# An antibody Fv at an acidic loop and its neighbouring helices

The site on the DUF3168 domain-containing protein from Lactobacillus posed a problem of charge and hydration. A loop rich in carboxylates lay beside helices bearing polar, charged and aromatic side chains, and a binder covering such a surface had to compensate for the water it displaced. All structures were computed, and every statement about binding came from a prediction of the interface, not a measurement.

Target sequence: MIFADQKVYSALANNEKLTKAMADMQTNSTDEDMIFNFDIPEEYQGNKYAPIIRVNYIGNKYRSSDDDGAYTKPRVCVSLWTKTFSQGTKLLPIILDALKGIGFYRYADSHTKDPDTADQPNKQLYMFQLYVNGIIFEEEE

Starting Fv: VH: EVKLVESGGGLVAPGGSLKLSCAASGFEINYYPMSWVRQTPEKRLEWVAYISKKEGKPYYPDTVKGRFTISRDNAKNTLYLQMSSLKSEDTAIYYCIRKSNAGSYWGQGTTLTVSS VL: DVLMTQTPLSLPVSLGDQASISCRSSQTLLYGSGLNYLEWYLQKPGQSPKLLIYRVNYLASGVPDRFSGSGSGTDFTLKISRVEAEDLGVYYCFQRQGHRGTFGGGTKLEIK

A model of the two together, with the target as the first chain:
């Protein structure tokens, strides 16, 4: 069984346009792509390795159709942290395009300066959140 | 389409040298960690070299350290493994590998035989 | 040095059987906090190894869902719910922590 956040993670982690764009924006060397499911490891928290993406599962709605098909609408949040607002606006279209390719579409978004870093100019991060959902039909026996 | 094509294998006497090449297409090798893995005649798989993305920092296991050198030419999009002081236990199929968080991509391999 | 021990070394099956292959590491597999880079490969005769599963339980592209991975810490398992003829060959587990990586010794899945 594969949860929606695993599908979203895999689509982003396997997207070469996205990972290349992120690598070009990073000033610190690492062999990890800064795309994580669930939590960001403590050693990568902060602005040192930004841009960073985190994928989290929000929830699922089970639905029945009149045509004898059950389906679910899983919801996933994709969070993106960048050192500049411009980096975020360049990466978001790439993320959205990758998710569209697996049938996940944005239904809400937000952006803000990360308040945890607002008074530290060398550590300032912008946080973007994309709320996406898909449709998964369940097989009935 | 991602492609990795190894070449340069052959028959070499003990103590000899050989340079393997891996031509990459469909991606830029500068953006991915790359490695060499060999498969012995006994079917054991062993990591023998790794090169980091961008900075190109090389790493080796003790079994080959000082004898093997991994390098790359970003302009030719080609990864190399220079091998020297070859021993019979270096006989293997050598695979070129692109690594990422979402797994690894393997070439078809090139065969090195070291025999007297 | 992380040692990977696979069991069994040979697993005879009939087509349609469930198969289970175990891989044990000599130390907990973590890359950074909470990351496990444990992979499974299938090598068919005359071919290079092909990735089946990465990060313990993520299916590689094109791999049928009869394959599944599980485990944490030091104990990891690959399962095949219904063995097909195309699944026969040698299975390898592989761990990586940064630039280092080690393979298990292999498990041959073969017909009884």
């Amino acid at each position: 069984m594969i949860f929606a956040d695993q599908k979203v993670y895999s689509a982003l982690a396997n997207n070469e346009k996205l990972t290349k764009a992120m690598a070009d924006m990073q000033t610190n060397s690492t062999d990890e792509d800064m795309i994580f499911n669930f939590d960001i490891p403590e050693e990568y928290q902060g602005n040192k390795y930004a841009p960073i993406i985190r994928v989290n599962y929000i929830g699922n709605k089970y639905r029945s159709s009149d045509d004898d098909g059950a389906y679910t609408k899983p919801r996933v949040c994709v969070s993106l942290w960048t050192k500049t607002f411009s980096q975020g606006t360049k990466l978001l279209p790439i993320i959205l395009d990758a998710l569209k390719g697996i049938g996940f579409y944005r239904y809400a978004d937000s952006h803000t300066k990360d308040p945890d870093t607002a008074d530290q100019p060398n550590k300032q991060l912008y946080m973007f959140q994309l709320y996406v959902n898909g449709i998964i039909f369940e097989e009935e026996e | 389409e991602v492609k990795l094509v190894e070449s340069g294998g052959g028959l070499v006497a003990p103590g000899g040298s050989l340079k393997l090449s891996c031509a990459a297409s469909g991606f830029e090798i500068n953006y991915y960690p790359m490695s060499w893995v060999r498969q012995t005649p006994e079917k054991r798989l062993e990591w023998v070299a790794y090169i980091s993305k961008k900075e190109g920092k090389p790493y080796y296991p003790d079994t080959v350290k000082g004898r093997f050198t991994i390098s790359r030419d970003n302009a030719k999009n080609t990864l190399y493994l220079q091998m020297s002081s070859l021993k019979s236990e270096d006989t293997a199929i050598y695979y070129c590998i692109r690594k990422s968080n979402a797994g690894s991509y393997w070439g078809q391999g090139t065969t090195l035989t070291v025999s007297s | 040095d992380v040692l990977m021990t696979q069991t069994p070394l040979s697993l005879p099956v009939s087509l349609g059987d469930q198969a289970s292959i175990s891989c044990r590491s000599s130390q907990t597999l973590l890359y950074g906090s909470g990351l496990n880079y444990l992979e499974w490969y299938l090598q068919k005769p005359g071919q290079s190894p092909k990735l089946l599963i990465y990060r313990v339980n993520y299916l590689a592209s094109g791999v049928p869902d009869r394959f599944s991975g599980s485990g944490s810490g030091t104990d990891f398992t690959l399962k095949i719910s219904r063995v097909e003829a195309e699944d026969l060959g040698v299975y390898y587990c592989f761990q990586r922590q940064g630039h280092r990586g080690t393979f298990g010794g292999g498990t041959k899945l073969e017909i009884k």

Residues were numbered sequentially along each chain; binder residues are marked VH or VL. Each round altered the working design, the best found up to that point.

## The helical face and the rim of the site

Round 1 changed VH arginine 98, which formed a salt bridge with target Glu16, to glutamate. In the prediction, this seemed to hurt binding severely, and it was discarded. The new carboxylate lay close to Glu16, suggesting repulsion between like charges, and VL lost packing against target Tyr9 and Phe36.

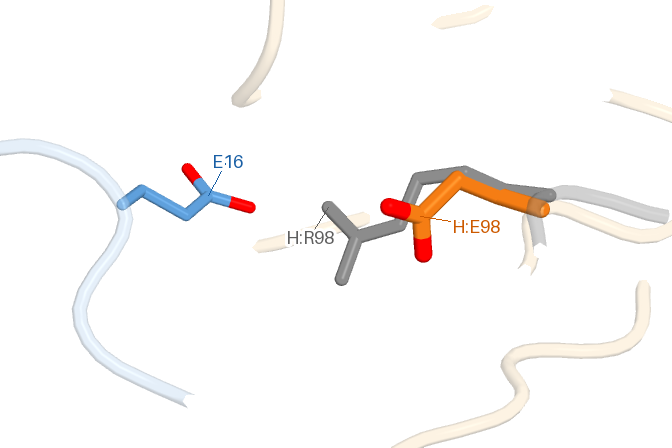
VH arginine 98 to glutamate beside target Glu16, with the old side chain gray, the new one orange and the target blue. Only one of the repeated predictions is pictured each time, with dashes for its possible hydrogen bonds; the text counts only contacts that most of the models share.

Round 2 combined VH tyrosine 50 to asparagine with VL tyrosine 31 to lysine. The former had hydrogen-bonded to and packed against target Asp31; the latter had rested on target Glu32. The binder was expected to bind about as tightly, and neither change was kept. Neither replacement held a lasting contact, but a new hydrogen bond from VL His99 to target Asp31 may have compensated.

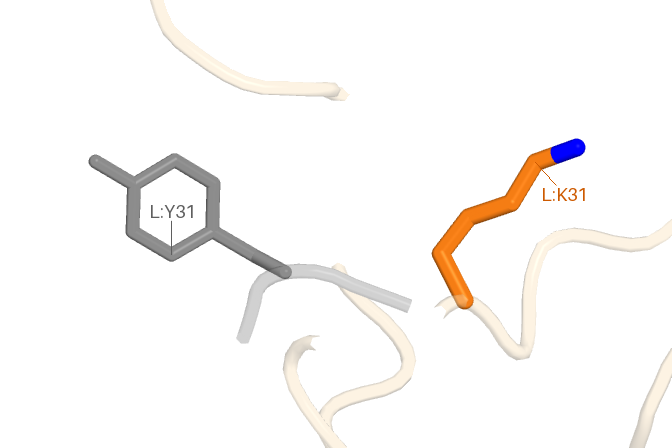
VL tyrosine 31 to lysine, with the old binder overlaid on the new pose and no target residue near enough to draw.

Round 3 changed VL serine 33, which lay against target Pro41, to tyrosine, and VL tyrosine 54, a framework residue hydrogen-bonded to target Ser10, to leucine. Predicted affinity fell, and the pair was dropped. The new tyrosine only grazed target Glu42 and Glu43, the leucine could not supply the hydrogen bond, and VL Leu35 left target Phe36 and Pro41. Either change could have been responsible.

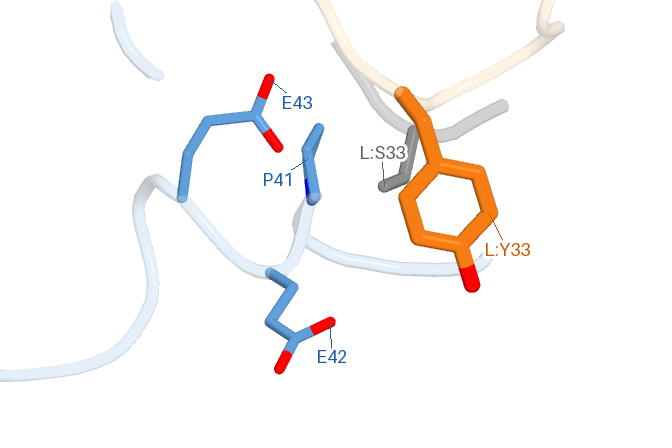
VL serine 33 to tyrosine, with target Pro41, Glu42 and Glu43.

Round 4 changed VL leucine 35, packed against target Phe36 and Pro41, to asparagine. This seemed not to matter for modelled binding, and the working design stood. The asparagine found no stable partner, implying that the leucine's packing had contributed little.

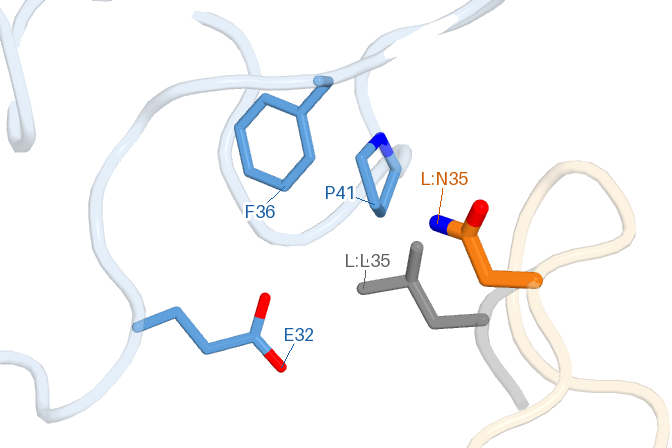
VL leucine 35 to asparagine, with target Glu32, Phe36 and Pro41.

Round 5 changed VL tyrosine 37, which packed against and hydrogen-bonded to target Glu32, to methionine. The variant was expected to bind about as tightly and was set aside. Methionine merely brushed Glu32, so the hydrogen bond appeared dispensable, perhaps because water could replace it.

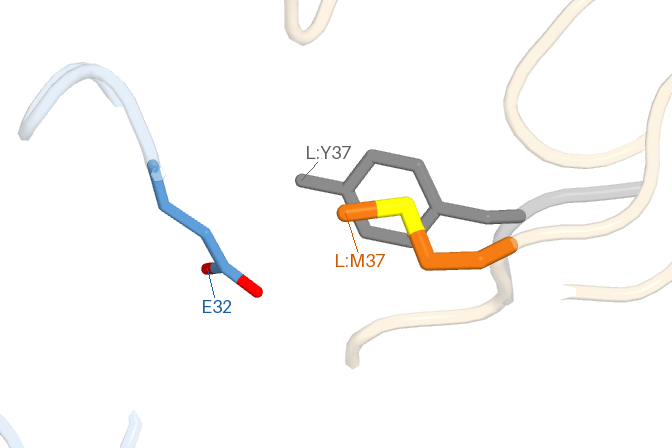
VL tyrosine 37 to methionine, with target Glu32.

Round 6 changed VL serine 33, the neighbour of target Pro41, to asparagine. Predicted affinity stayed roughly level, and serine was retained. The amide made only glancing contact with target Pro41 and Glu42, apparently adding nothing useful, while VL Arg55 stopped packing against target Tyr9.

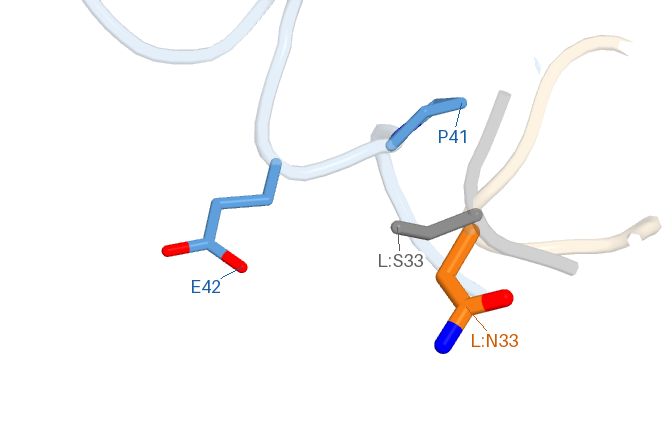
VL serine 33 to asparagine, with target Pro41 and Glu42.

Round 7 changed VL tyrosine 31, which rested on target Glu32, to histidine. This seemed to make little difference to computed binding and was not adopted. Histidine scarcely reached target Glu43. Together, these rounds suggested that CDR-L1 tolerated the loss of individual contacts.

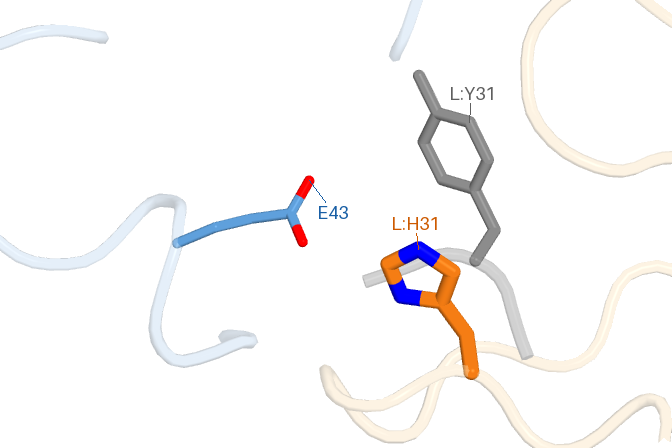
VL tyrosine 31 to histidine near target Glu43, with the old binder overlaid on the new pose.

## The acidic loop and its flanks

Round 8 paired VH serine 52 to lysine with VL tyrosine 58 to phenylalanine. The serine had grazed target Asp31; the tyrosine had packed against target Gln6 and Tyr9 and hydrogen-bonded to Asn37. The binder was expected to bind less tightly, and both were rejected. Phenylalanine kept the packing but lacked the bonding hydroxyl. Lysine only skimmed the loop, while neighbouring VH Lys53 lost its hold on target Asp31. Either loss might have explained the decline.

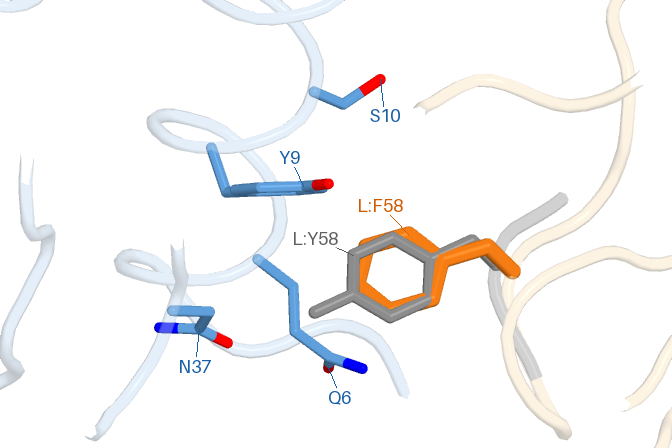
VL tyrosine 58 to phenylalanine, with target Gln6, Tyr9, Ser10 and Asn37.

Round 9 changed VH asparagine 101, which packed against target Asp33 and bonded to its backbone, to arginine, and VL tyrosine 54, the partner of target Ser10, to threonine. A large predicted affinity loss ruled the pair out. Arginine formed a salt bridge with target Glu32 and lay against Asp33 and Phe36, but hydrogen bonds to the Asp33 backbone, Ser10 and Tyr9 disappeared. The added charge pair apparently could not offset this disruption.

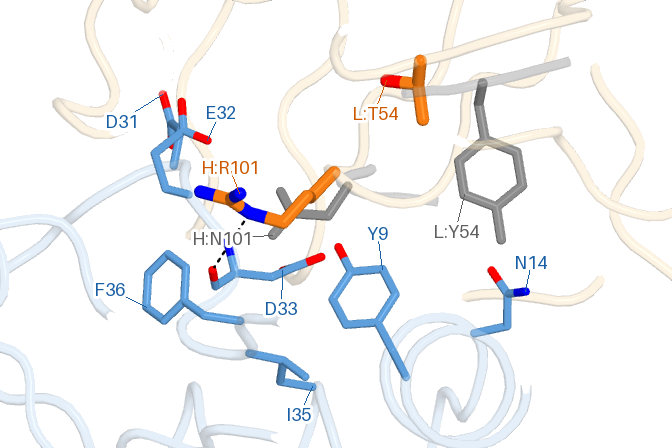
VH asparagine 101 to arginine and VL tyrosine 54 to threonine, with target residues including Tyr9, Glu32, Asp33 and Phe36.

Round 10 changed VH tyrosine 31 to tryptophan and VH serine 52, at the edge of target Asp31, to asparagine. The tyrosine had covered target Lys20, Ala23 and Asp24, hydrogen-bonding to the last. The pair seemed to hurt predicted binding and was discarded. Tryptophan preserved the packing without the bond, asparagine remained marginal, and VH Arg98 lost its salt bridge. The missing hydroxyl was a plausible cause, though it was not tested alone.

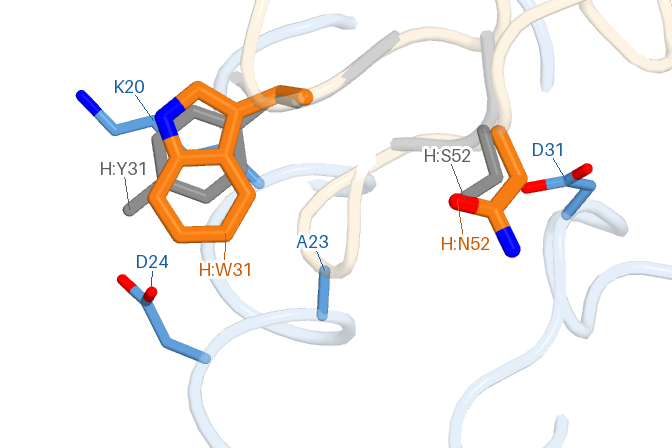
VH tyrosine 31 to tryptophan and serine 52 to asparagine, with target Lys20, Ala23, Asp24 and Asp31.

Round 11 changed VH glutamate 28, salt-bridged to target Lys20, to aspartate, and VH lysine 53, which held target Asp31 and Asp33, to arginine. With these changes, the binder was expected to bind more tightly, and it became the working design. Both residues kept their salt bridges. The aspartate added a backbone hydrogen bond to target Glu16, while the arginine bonded to target Gln26 and the backbone of Thr30 and Glu32. Its guanidinium, rich in hydrogen-bond donors, probably suited this loop, although neither change was isolated. VH Arg98 lost its bridge to target Glu16, suggesting that repulsion had mattered more than the missing bridge in round 1.

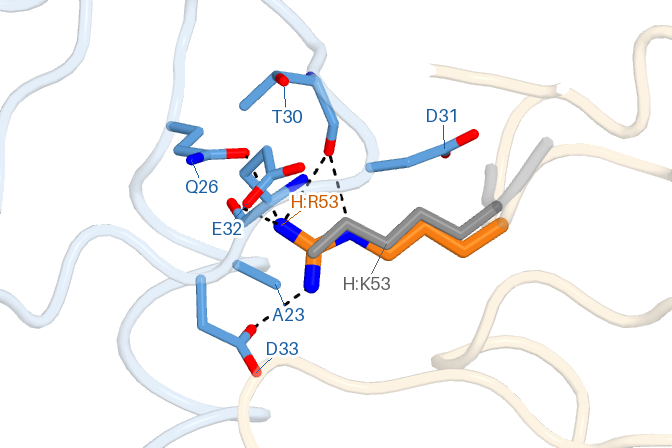
VH lysine 53 to arginine, with target Ala23, Gln26 and Thr30 to Asp33.

## Target Tyr9 and the surrounding surface

Round 12 changed VH lysine 99, which had no persistent target contact, to tyrosine, and VL leucine 35, now resting on target Glu43 and Tyr44, to asparagine. Predicted affinity rose, and both were carried forward. The tyrosine also lacked a target partner and the asparagine only brushed target Glu32, although VH Tyr32 gained a hydrogen bond to target Glu16. These contacts did not readily explain the gain, especially as the same VL change had been neutral earlier.

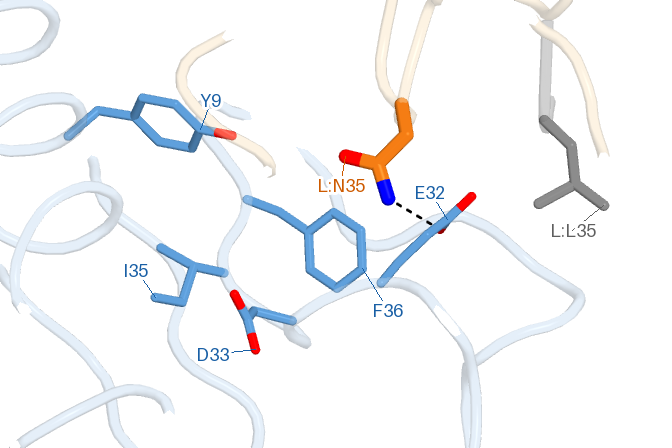
VL leucine 35 to asparagine near target Tyr9, Glu32, Asp33, Ile35 and Phe36, with the old binder overlaid on the new pose.

Round 13 combined VH asparagine 101 to tyrosine with VL tyrosine 58 to phenylalanine. The old residues had bonded, respectively, to the backbone of target Asp33 and Ile35 and to target Asn37. The combination seemed to weaken modelled binding and was rejected. The pose shifted: VH Tyr101 lay against target Tyr9, Ala13 and Asn14 and bonded to Ser10, VL Phe58 disengaged, and VH Asp28 lost its partners. The bulkier ring in CDR-H3 may have displaced the binder, though the VL change could also have contributed.

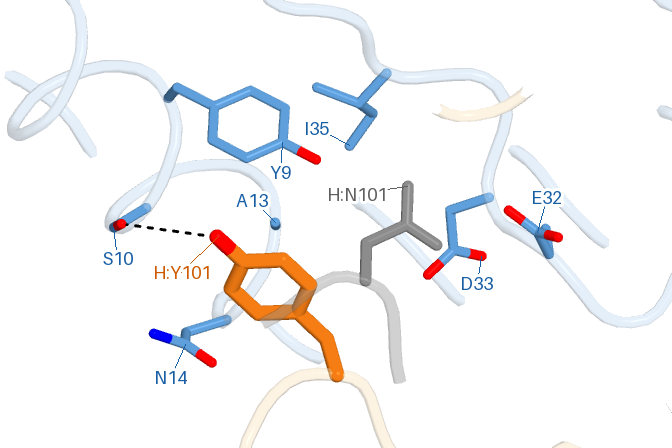
VH asparagine 101 to tyrosine, with target residues including Tyr9, Ser10, Ala13 and Asp33.

Round 14 changed VL arginine 55, packed against target Tyr9, to methionine. The binder was expected to bind more tightly, and the change joined the working design. Methionine kept the packing, VH Asn101 exchanged its bond to target Ile35 for bonding and packing with Tyr9, and VH Arg53 gained a bond to target Thr30. A neutral, flexible side chain probably covered the aromatic ring without the cost of desolvating a charge.

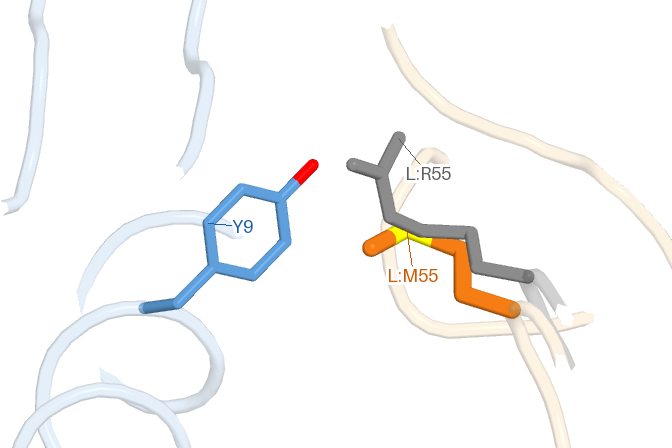
VL arginine 55 to methionine, with target Tyr9.

## The VH side of the interface

Round 15 changed VH tyrosine 50, which packed against and hydrogen-bonded to target Asp31, to phenylalanine. Predicted affinity was near parity, and tyrosine stayed. The ring still packed, so the hydroxyl appeared unnecessary, consistent with round 2.

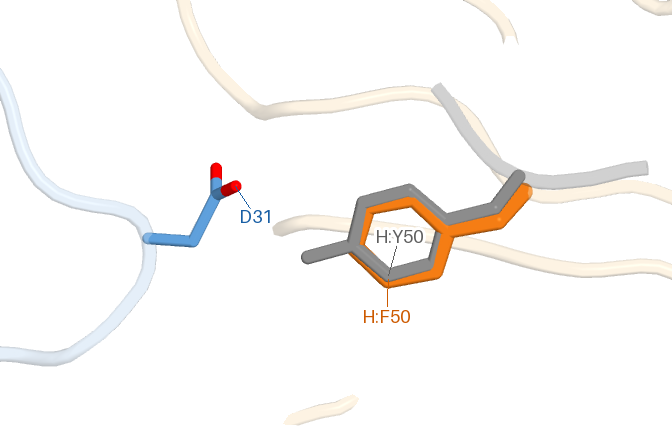
VH tyrosine 50 to phenylalanine, with target Asp31.

Round 16 changed VH aspartate 28, paired with target Lys20, to glutamine, and VH arginine 53, which engaged target Thr30 through Asp33, to tyrosine. This seemed to harm computed binding greatly, and neither was kept. Glutamine offered Lys20 only a hydrogen bond. Tyrosine packed against target Ala23 and Asp31 but gave up the Asp33 salt bridge and the bonds to the loop backbone. Lost charge pairing and hydrogen bonding were the likely causes.

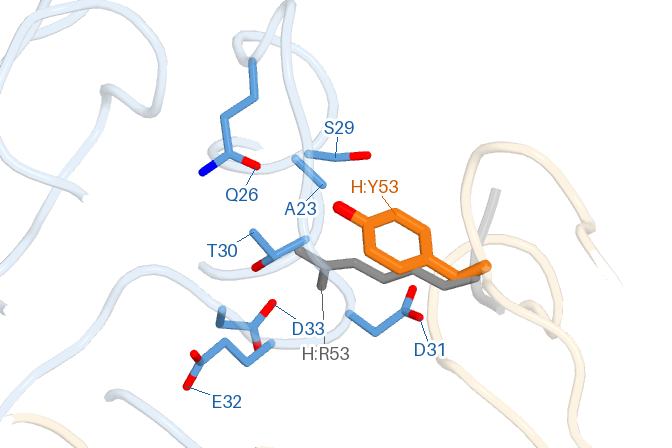
VH arginine 53 to tyrosine, with target Ala23, Gln26 and Ser29 to Asp33.

Round 17 changed VH glycine 26, which grazed target Glu16, to tyrosine. The variant was expected to bind about as tightly and was not adopted. The ring made no lasting contact, presumably lying outside the interface.

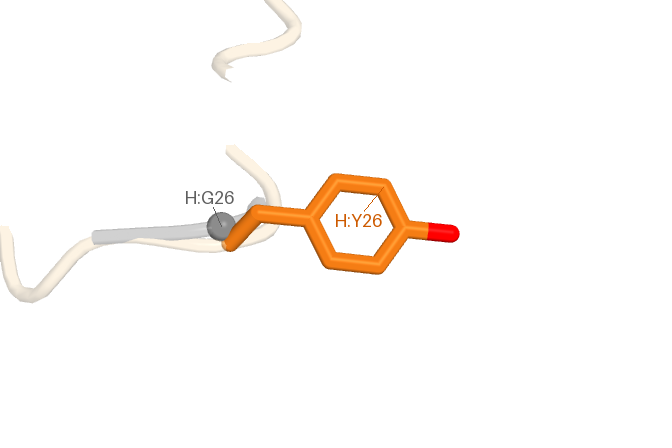
VH glycine 26 to tyrosine, with no target residue near enough to draw.

## The interface as a whole

The best design came from round 14, with a confidently modelled interface and predicted binding far better than at the start. It carried VH Asp28, Arg53 and Tyr99 with VL Asn35 and Met55. In this complex, VL Asn35 hydrogen-bonded to target Tyr9, Glu32 and the Ile35 backbone.

Final Fv: VH: EVKLVESGGGLVAPGGSLKLSCAASGFDINYYPMSWVRQTPEKRLEWVAYISRKEGKPYYPDTVKGRFTISRDNAKNTLYLQMSSLKSEDTAIYYCIRYSNAGSYWGQGTTLTVSS VL: DVLMTQTPLSLPVSLGDQASISCRSSQTLLYGSGNNYLEWYLQKPGQSPKLLIYMVNYLASGVPDRFSGSGSGTDFTLKISRVEAEDLGVYYCFQRQGHRGTFGGGTKLEIK

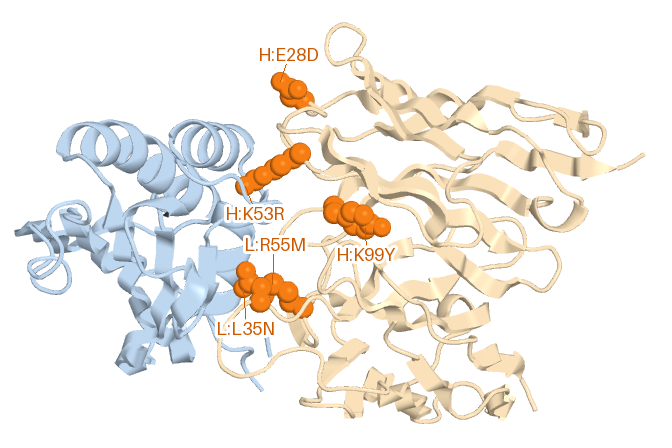
The final complex, with the target pale blue, the binder pale orange and side chains differing from the start as orange spheres.

The predictions favoured arginine at VH 53 against the acidic loop, together with aspartate at VH 28 opposite target Lys20, and neutral methionine at VL 55 against target Tyr9. VH Tyr99 and VL Asn35 were favoured as a pair, for unclear reasons. On the weaker evidence of paired losses, the predictions also favoured keeping the compact amide of VH Asn101 and the hydrogen-bonding tyrosines at VH 31, VL 54 and VL 58, whereas VH 50 and much of CDR-L1 were tolerant. They disfavoured a carboxylate at VH 98 beside target Glu16, designs with bulky residues at VH 101, and the joint removal of charge at VH 28 and 53.